# Nanobody design against an alphaproteobacterial helix-turn-helix protein

Target sequence: MTPDQVLSIREALDLTQAELASVMGYGKAVRVSELERGARKPSPAAERLLKAYAAGYRPDDWPKVVSKKGADNG

Starting nanobody, numbered sequentially along the chain: QVQLQESGGGLVQAGSSLRLACAATGSISGIGRMGWYRQAPGKQRGMVAIIGSKGRALYADSVKGRFTISRDNAKNTVYLQMNSLKPEDTATYYCHAVERPPGIGLGLAIDYWGQGTQVTVSS

Folding the sequences together gives this model.
């Protein structure tokens, strides 16, 4: 996974580096910055998780987005 | 509250193009990620394409090179240009948007779904 692919996933998900770090289980946003600059490669596990998030997977502890329920009148 | 209004679906022959549009209307504080999902009968709803507020896009592998997502932030509208349509693209296409005003944490964002527009591709 290239640095630009990491950046593209994060920006397409509309997350800050800190938010992505949080959902990746990283302690600090700098880890995401390192991946996006190419200073570090994601581990095989991190790469799989990034791909899962890009495909729509959300773990149970993902910060919840409140969905509009019920009728389609707004 | 935000409402999503989809347009552009229809019945077309394989190899044709369609352009879907989805406008977010109502009391809008700020729209973050937008996207298109699709669901065929007997299948789970799946991502087709998503696009962040900065214009970065992701695509499902099955549509890469054929579909292009774009957005007009001034109009709070997302588009899906669908080229070289195949019968396997037949589905109900749903617009998705995440309302996330500046300064709002991810867990406080609100997502919205359109009612869906049918795309049917005949051979």
């Amino acid at each position: 996974m290239t640095p630009d692919q990491v950046l593209s996933i994060r920006e397409a998900l509309d997350l800050t580096q800190a938010e992505l770090a949080s959902v990746m289980g990283y302690g600090k946003a700098v880890r995401v910055s390192e991946l996006e600059r190419g200073a570090r490669k994601p581990s095989p596990a991190a790469e799989r998780l990034l791909k899962a998030y890009a495909a729509g997977y959300r773990p149970d502890d993902w910060p919840k987005v409140v969905s509009k329920k019920g009728a389609d009148n707004g | 509250q935000v409402q999503l209004q989809e347009s552009g679906g229809g019945l077309v022959q394989a190899g044709s193009s369609l352009r879907l549009a989805c406008a977010a209307t109502g009391s809008i504080s700020g729209i973050g990620r937008m996207g298109w999902y699709r669901q065929a009968p007997g299948k789970q709803r799946g991502m087709v394409a998503i696009i962040g507020s900065k214009g970065r896009a992701l695509y499902a592998d099955s549509v890469k090179g054929r579909f292009t997502i774009s957005r007009d932030n001034a109009k709070n509208t997302v588009y899906l240009q669908m080229n070289s349509l195949k019968p396997e693209d037949t589905a109900t296409y749903y617009c998705h948007a995440v309302e996330r005003p500046p300064g709002i944490g991810l867990g406080l964002a609100i997502d919205y779904w359109g009612q869906g527009t049918q795309v049917t591709v005949s051979s």

All structures and outcomes below came from a structural model and have not been verified by experiment.

## Round 1: Ile28Thr/Pro101Leu

Ile28Thr/Pro101Leu left predicted binding essentially unchanged. Neither position, in CDR1 and CDR3 respectively, touched the target consistently before or after, which probably explains the tolerance. The starting design remained the parent sequence.

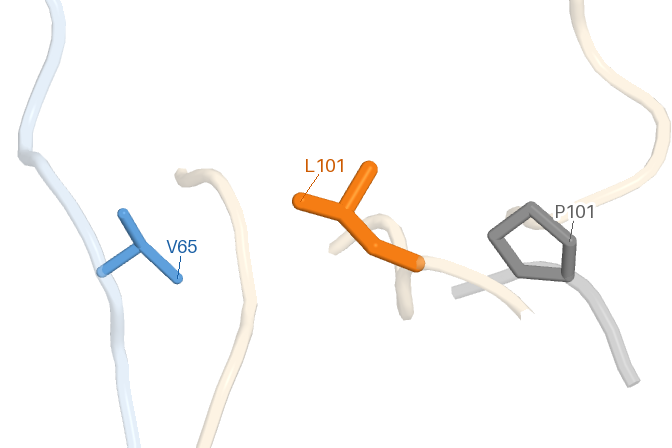
Pro101Leu near target Val65, with the old side chain overlaid in gray, the new one in orange and the target in blue. Here and below, any dashes link polar atoms that lie close in one sampled model; only those that persist from model to model count as bonds in the text.

## Round 2: Arg33Ser/Arg100Gln

Arg33Ser/Arg100Gln was predicted to weaken binding and was dropped. In CDR1, serine still touched target Leu13, but its hydrogen bond went to the backbone of Ala12 instead of Leu13. In CDR3, glutamine replaced arginine's salt bridge to target Glu19 with a hydrogen bond and lost the bond to the Asp14 backbone. Removing positive charge from this acidic patch may have hurt, though the mutations were not separated.

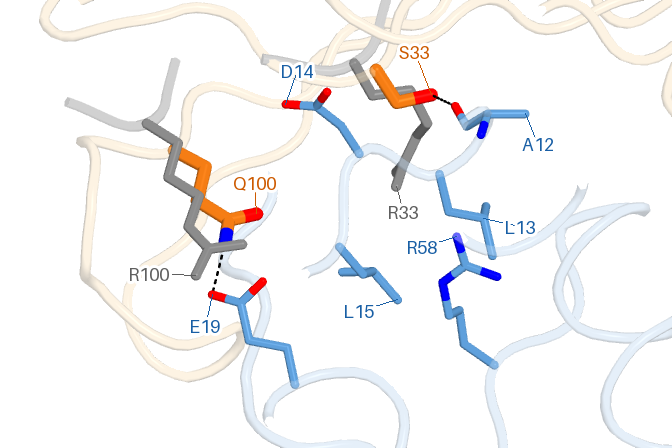
Arg33Ser/Arg100Gln with target Ala12, Leu13, Asp14 and Glu19.

## Round 3: Ser53Arg/Ala109Leu

Ser53Arg/Ala109Leu improved predicted binding and became the parent sequence. In CDR2, Ser53 had hydrogen-bonded to target Asp14, whereas arginine lay against it and formed a salt bridge, keeping the backbone bond. Binder Arg100 also gained a salt bridge to Asp14. In CDR3, Leu109 retained alanine's backbone bond to target Val66 but lost contact with Val65. Charge pairing is a plausible explanation, although neither mutation was tested alone.

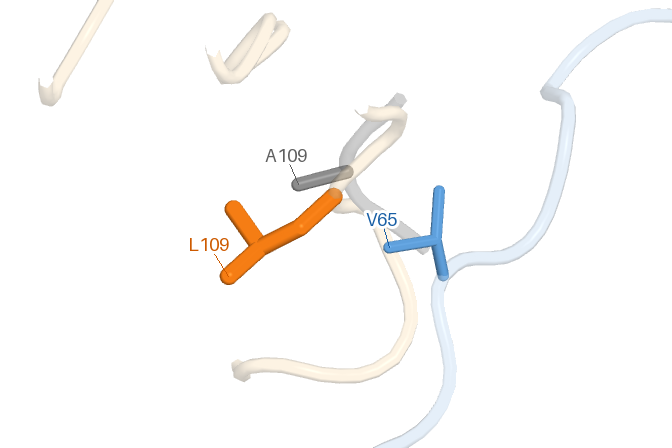
Ala109Leu beside target Val65.

## Round 4: Ile51Leu/Gly107Asp

Ile51Leu/Gly107Asp was predicted to be damaging and was discarded. Before and after, CDR2 position 51 only grazed target Ala12, as CDR3 position 107 did target Lys64. These contacts explain little, but binder Arg53 lost its packing and backbone bond with target Asp14, suggesting an indirect effect.

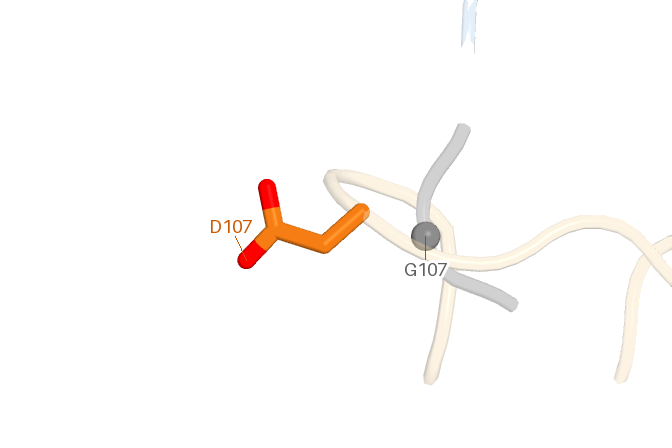
Gly107Asp, with the old binder overlaid on the new pose and no target residue near enough to draw.

## Round 5: Gly52Pro/Lys54Ser

With Gly52Pro/Lys54Ser in CDR2, the nanobody was much less likely to bind, by the model, and no reliable pose emerged. In the parent sequence, which was kept, Gly52 made a backbone hydrogen bond to target Ala12 and Lys54 formed a salt bridge with target Glu11. Proline lacks a backbone NH and serine has no charge, so either could have been responsible.

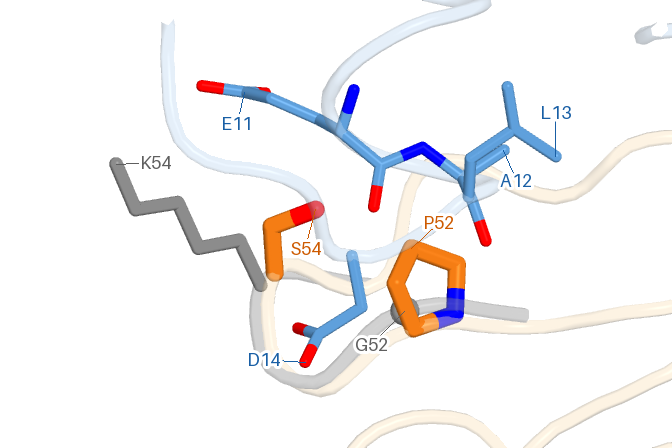
Gly52Pro/Lys54Ser laid onto the earlier pose, with target Glu11 through Asp14.

## Round 6: Lys54Tyr

Lys54Tyr reduced predicted binding and was not adopted. Lysine had rested against target Glu11 and paired with its charge, while tyrosine found no steady partner. Binder Gly52 and Arg53 also lost their backbone bonds to the target, so the lysine may help seat CDR2.

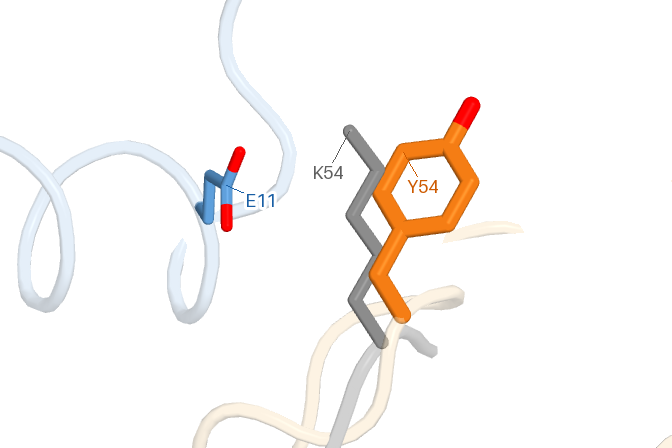
Lys54Tyr beside target Glu11.

## Round 7: Arg33Ile

Arg33Ile was predicted to be tolerated, but did not displace the parent sequence. Isoleucine preserved the packing against target Leu13. It gave up the hydrogen bond to that residue's backbone, but also removed a positive charge near target Arg58, and these effects may have cancelled.

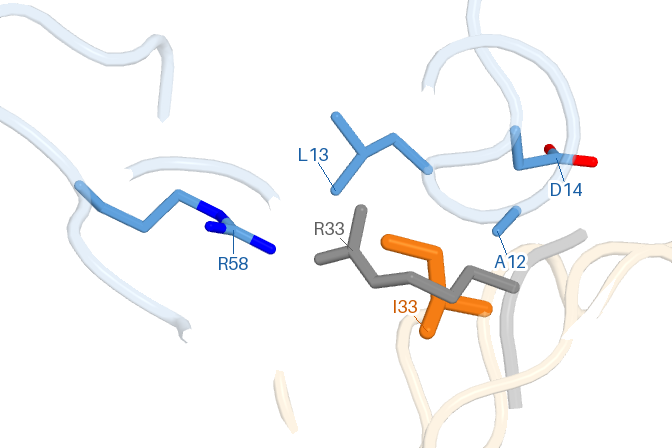
Arg33Ile with target Leu13 and Arg58.

## Round 8: Arg33Asn

Predicted binding fell with Arg33Asn, so arginine stayed. Asparagine still touched target Leu13 without the backbone bond, but the pose shifted and binder Lys54 lost its salt bridge to target Glu11. A short polar side chain probably suits Leu13 less well than isoleucine or arginine's long aliphatic stem.

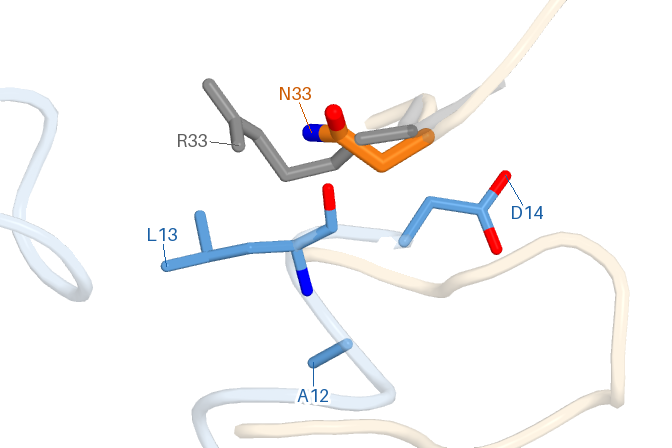
Arg33Asn near target Ala12, Leu13 and Asp14, with the old binder overlaid on the new pose.

## Round 9: Arg56Tyr

Arg56Tyr, in CDR2, was predicted to be advantageous and was carried forward. Arginine had formed salt bridges with target Asp4 and Glu11 and a hydrogen bond to Ser8. Tyrosine lost these but kept the packing on Ser8, Glu11 and Ala12 and extended it to Leu7. Covering this helix face with a flat ring apparently outweighed the lost polar contacts.

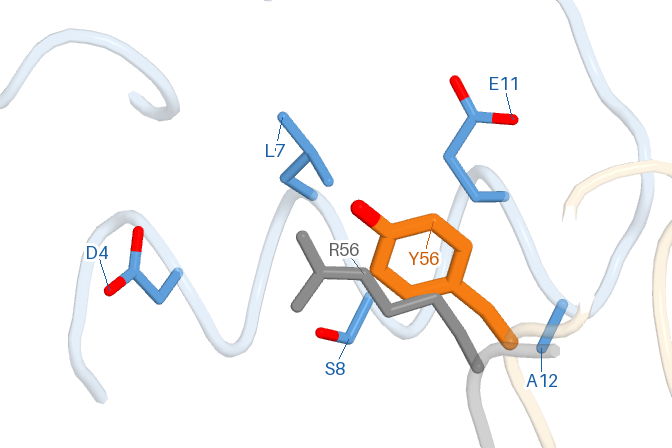
Arg56Tyr with target Asp4, Leu7, Ser8, Glu11 and Ala12.

## Round 10: Tyr56Glu/Asp111Asn

Tyr56Glu/Asp111Asn was predicted to be severely damaging, gave no dependable pose and was dropped. Glutamate replaced the ring on the target helix with a negative charge that Glu11 would probably repel. In CDR3, Asp111 had touched target Ser67 and made backbone bonds to Val66 and Lys68. This round alone could not apportion the loss.

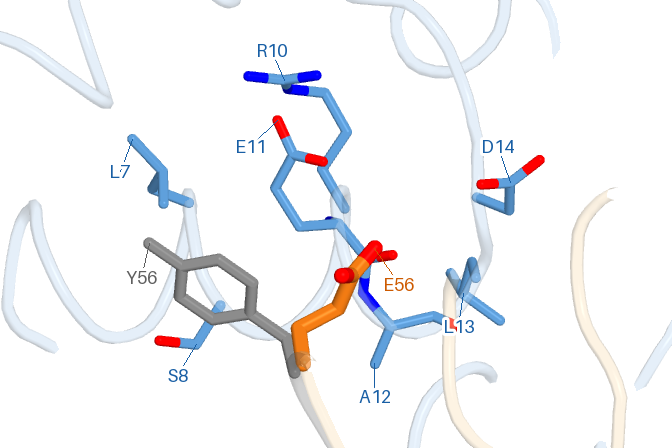
Tyr56Glu laid onto the earlier pose, with target Leu7, Ser8, Glu11 and Ala12.

## Round 11: Leu58Phe

Leu58Phe sharply reduced predicted binding and was set aside. This CDR2 leucine had nestled against target Ile9, Ala12 and Ala54. Phenylalanine kept Ile9 and Ala54, but the pose moved, and both it and binder Tyr56 lost Ala12. The ring was probably too bulky for this hydrophobic site.

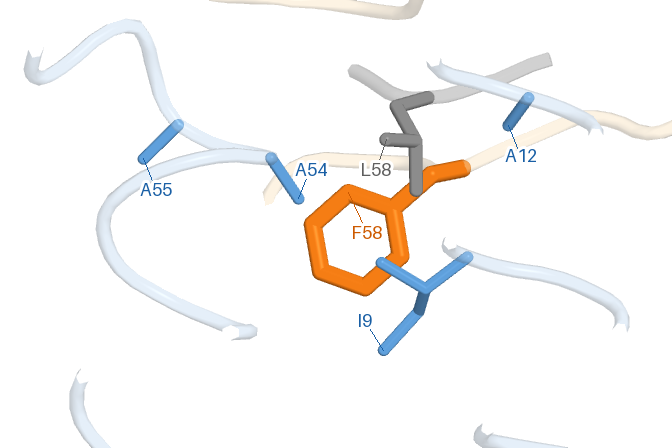
Leu58Phe with target Ile9, Ala12, Ala54 and Ala55.

## Round 12: Arg33Tyr

Arg33Tyr made the nanobody far less likely to bind, by the model, and was not kept. Tyrosine packed against target Leu13 and gained a hydrogen bond to Arg58, but the bond to the Leu13 backbone disappeared, as did binder Arg53's backbone bond to target Asp14. Since isoleucine also lacked the Leu13 bond, ring bulk is a likelier cause, though the contacts do not explain so large a drop.

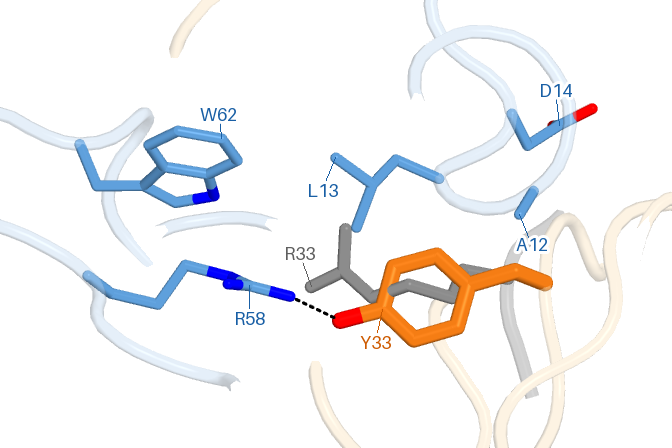
Arg33Tyr with target Leu13, Asp14, Arg58 and Trp62.

## Round 13: Leu58Met/Asp111Lys

Leu58Met/Asp111Lys was predicted to weaken binding greatly and was abandoned. The model could not place the variant with confidence. Methionine may have fitted target Ile9, Ala12 and Ala54 less snugly than leucine, while lysine brought positive charge near target Lys68. Either could have contributed.

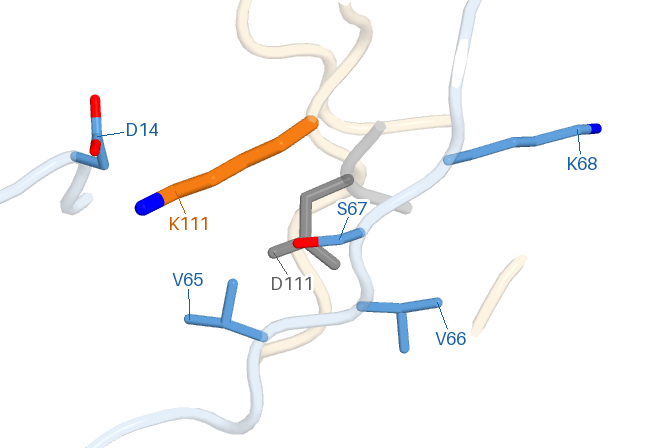
Asp111Lys with target Val65 through Lys68.

## Round 14: Tyr56His/Arg100Tyr

Predicted binding was much reduced by Tyr56His/Arg100Tyr, and the parent sequence stood. Histidine touched the same helix residues as tyrosine had. Tyr100 merely rested on target Asp14, forfeiting arginine's bond to its backbone and the salt bridges to Asp14 and Glu19. The contacts point toward position 100, without isolating it.

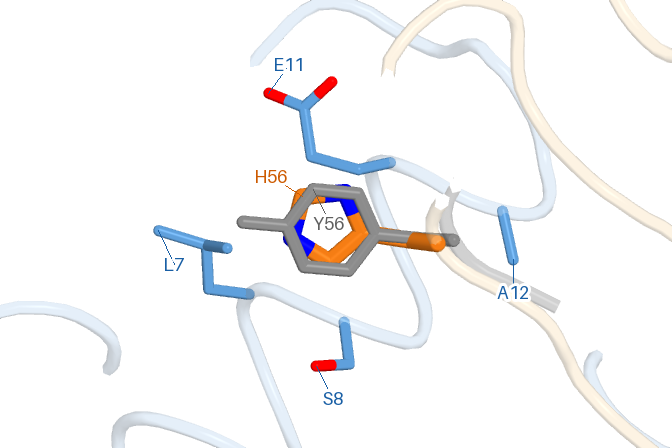
Tyr56His with target Leu7, Ser8, Glu11 and Ala12.

## Round 15: Arg33Lys/Arg53Asp

Arg33Lys/Arg53Asp was predicted to be strongly damaging and was discarded. Lys33 touched target Leu13 and Asp14 and remained near the like charge of Arg58. Asp53 exchanged a salt bridge for a negative charge beside target Glu11 and Asp14, and binder Arg100 lost its Asp14 bridge too. Repulsion at position 53 is a likely cause, although Lys33 may have contributed.

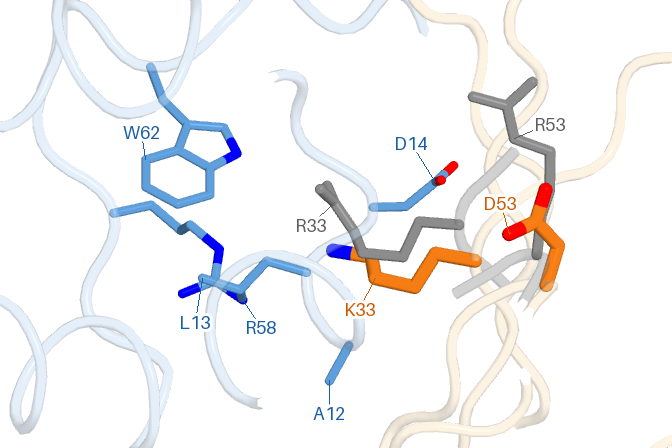
Arg33Lys/Arg53Asp with target Leu13, Asp14 and Arg58.

## Round 16: Tyr56Arg/Asp111Asn

Tyr56Arg/Asp111Asn was predicted to strengthen binding and became the parent sequence. Arg56 gave up target Leu7 but regained the Ser8 hydrogen bond and Glu11 salt bridge. The pose shifted, and Asn111 left the target's Val66 to Lys68 stretch to pack against and hydrogen-bond with Asn73.

This design differed from the round 3 design only by Asp111Asn, so asparagine was favorable alongside Arg56. It differed from the round 10 variant only at position 56, which implicates Glu56 in that loss.

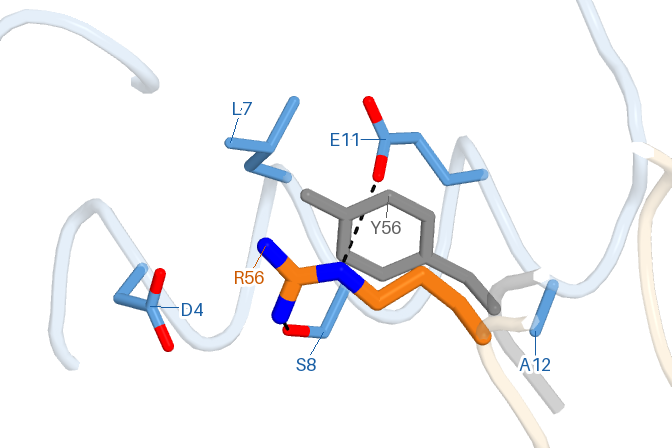
Tyr56Arg with target Asp4, Leu7, Ser8, Glu11 and Ala12.

## Round 17: Asn111Lys

Asn111Lys greatly reduced predicted binding and was dropped. Lysine lost target Asn73, touched Val65 and made the backbone bonds to Val66 and Lys68 seen earlier with aspartate. Those bonds evidently did not compensate, and positive charge may be unwelcome near the target's Lys68.

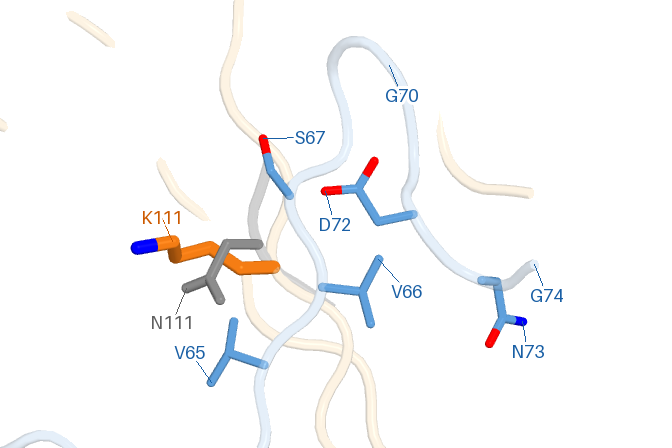
Asn111Lys with target Val65, Val66, Ser67 and Asn73.

## What the predictions favor

The best design came from round 16 and carried Ser53Arg/Ala109Leu/Asp111Asn. Its predicted binding was far better than the starting design's, and the model was confident in its interface.

Final sequence: QVQLQESGGGLVQAGSSLRLACAATGSISGIGRMGWYRQAPGKQRGMVAIIGRKGRALYADSVKGRFTISRDNAKNTVYLQMNSLKPEDTATYYCHAVERPPGIGLGLLINYWGQGTQVTVSS

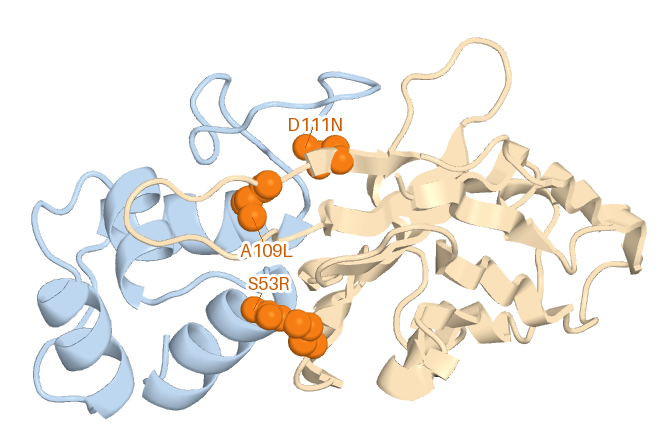
The final complex, with the target pale blue, the binder pale orange and side chains that differ from the start as orange spheres.

The predictions favor positive charge facing the target's Glu11, Asp14 and Glu19, supplied by binder Arg53, Lys54 and Arg100, with Gly52 bonding to the target backbone. Binder position 56 suits tyrosine or arginine lying along the helix, with tyrosine ahead when compared directly. Leucine at 58 fits target Ile9, Ala12 and Ala54, and position 33 favors arginine or isoleucine against target Leu13.

On the target's C-terminal tail, the model favors a neutral amide at binder position 111 to meet Asn73. In the final pose, binder Leu108 and Leu109 covered target Pro63, Val65 and Val66, while framework Tyr37 and Trp113 bonded to the tail's backbone, although these roles were not tested individually.

The predictions argue against acidic residues at binder positions 53 and 56, aromatic rings at 33 and 58, asparagine at 33, lysine at 111, and removing the charge at 54 or 100.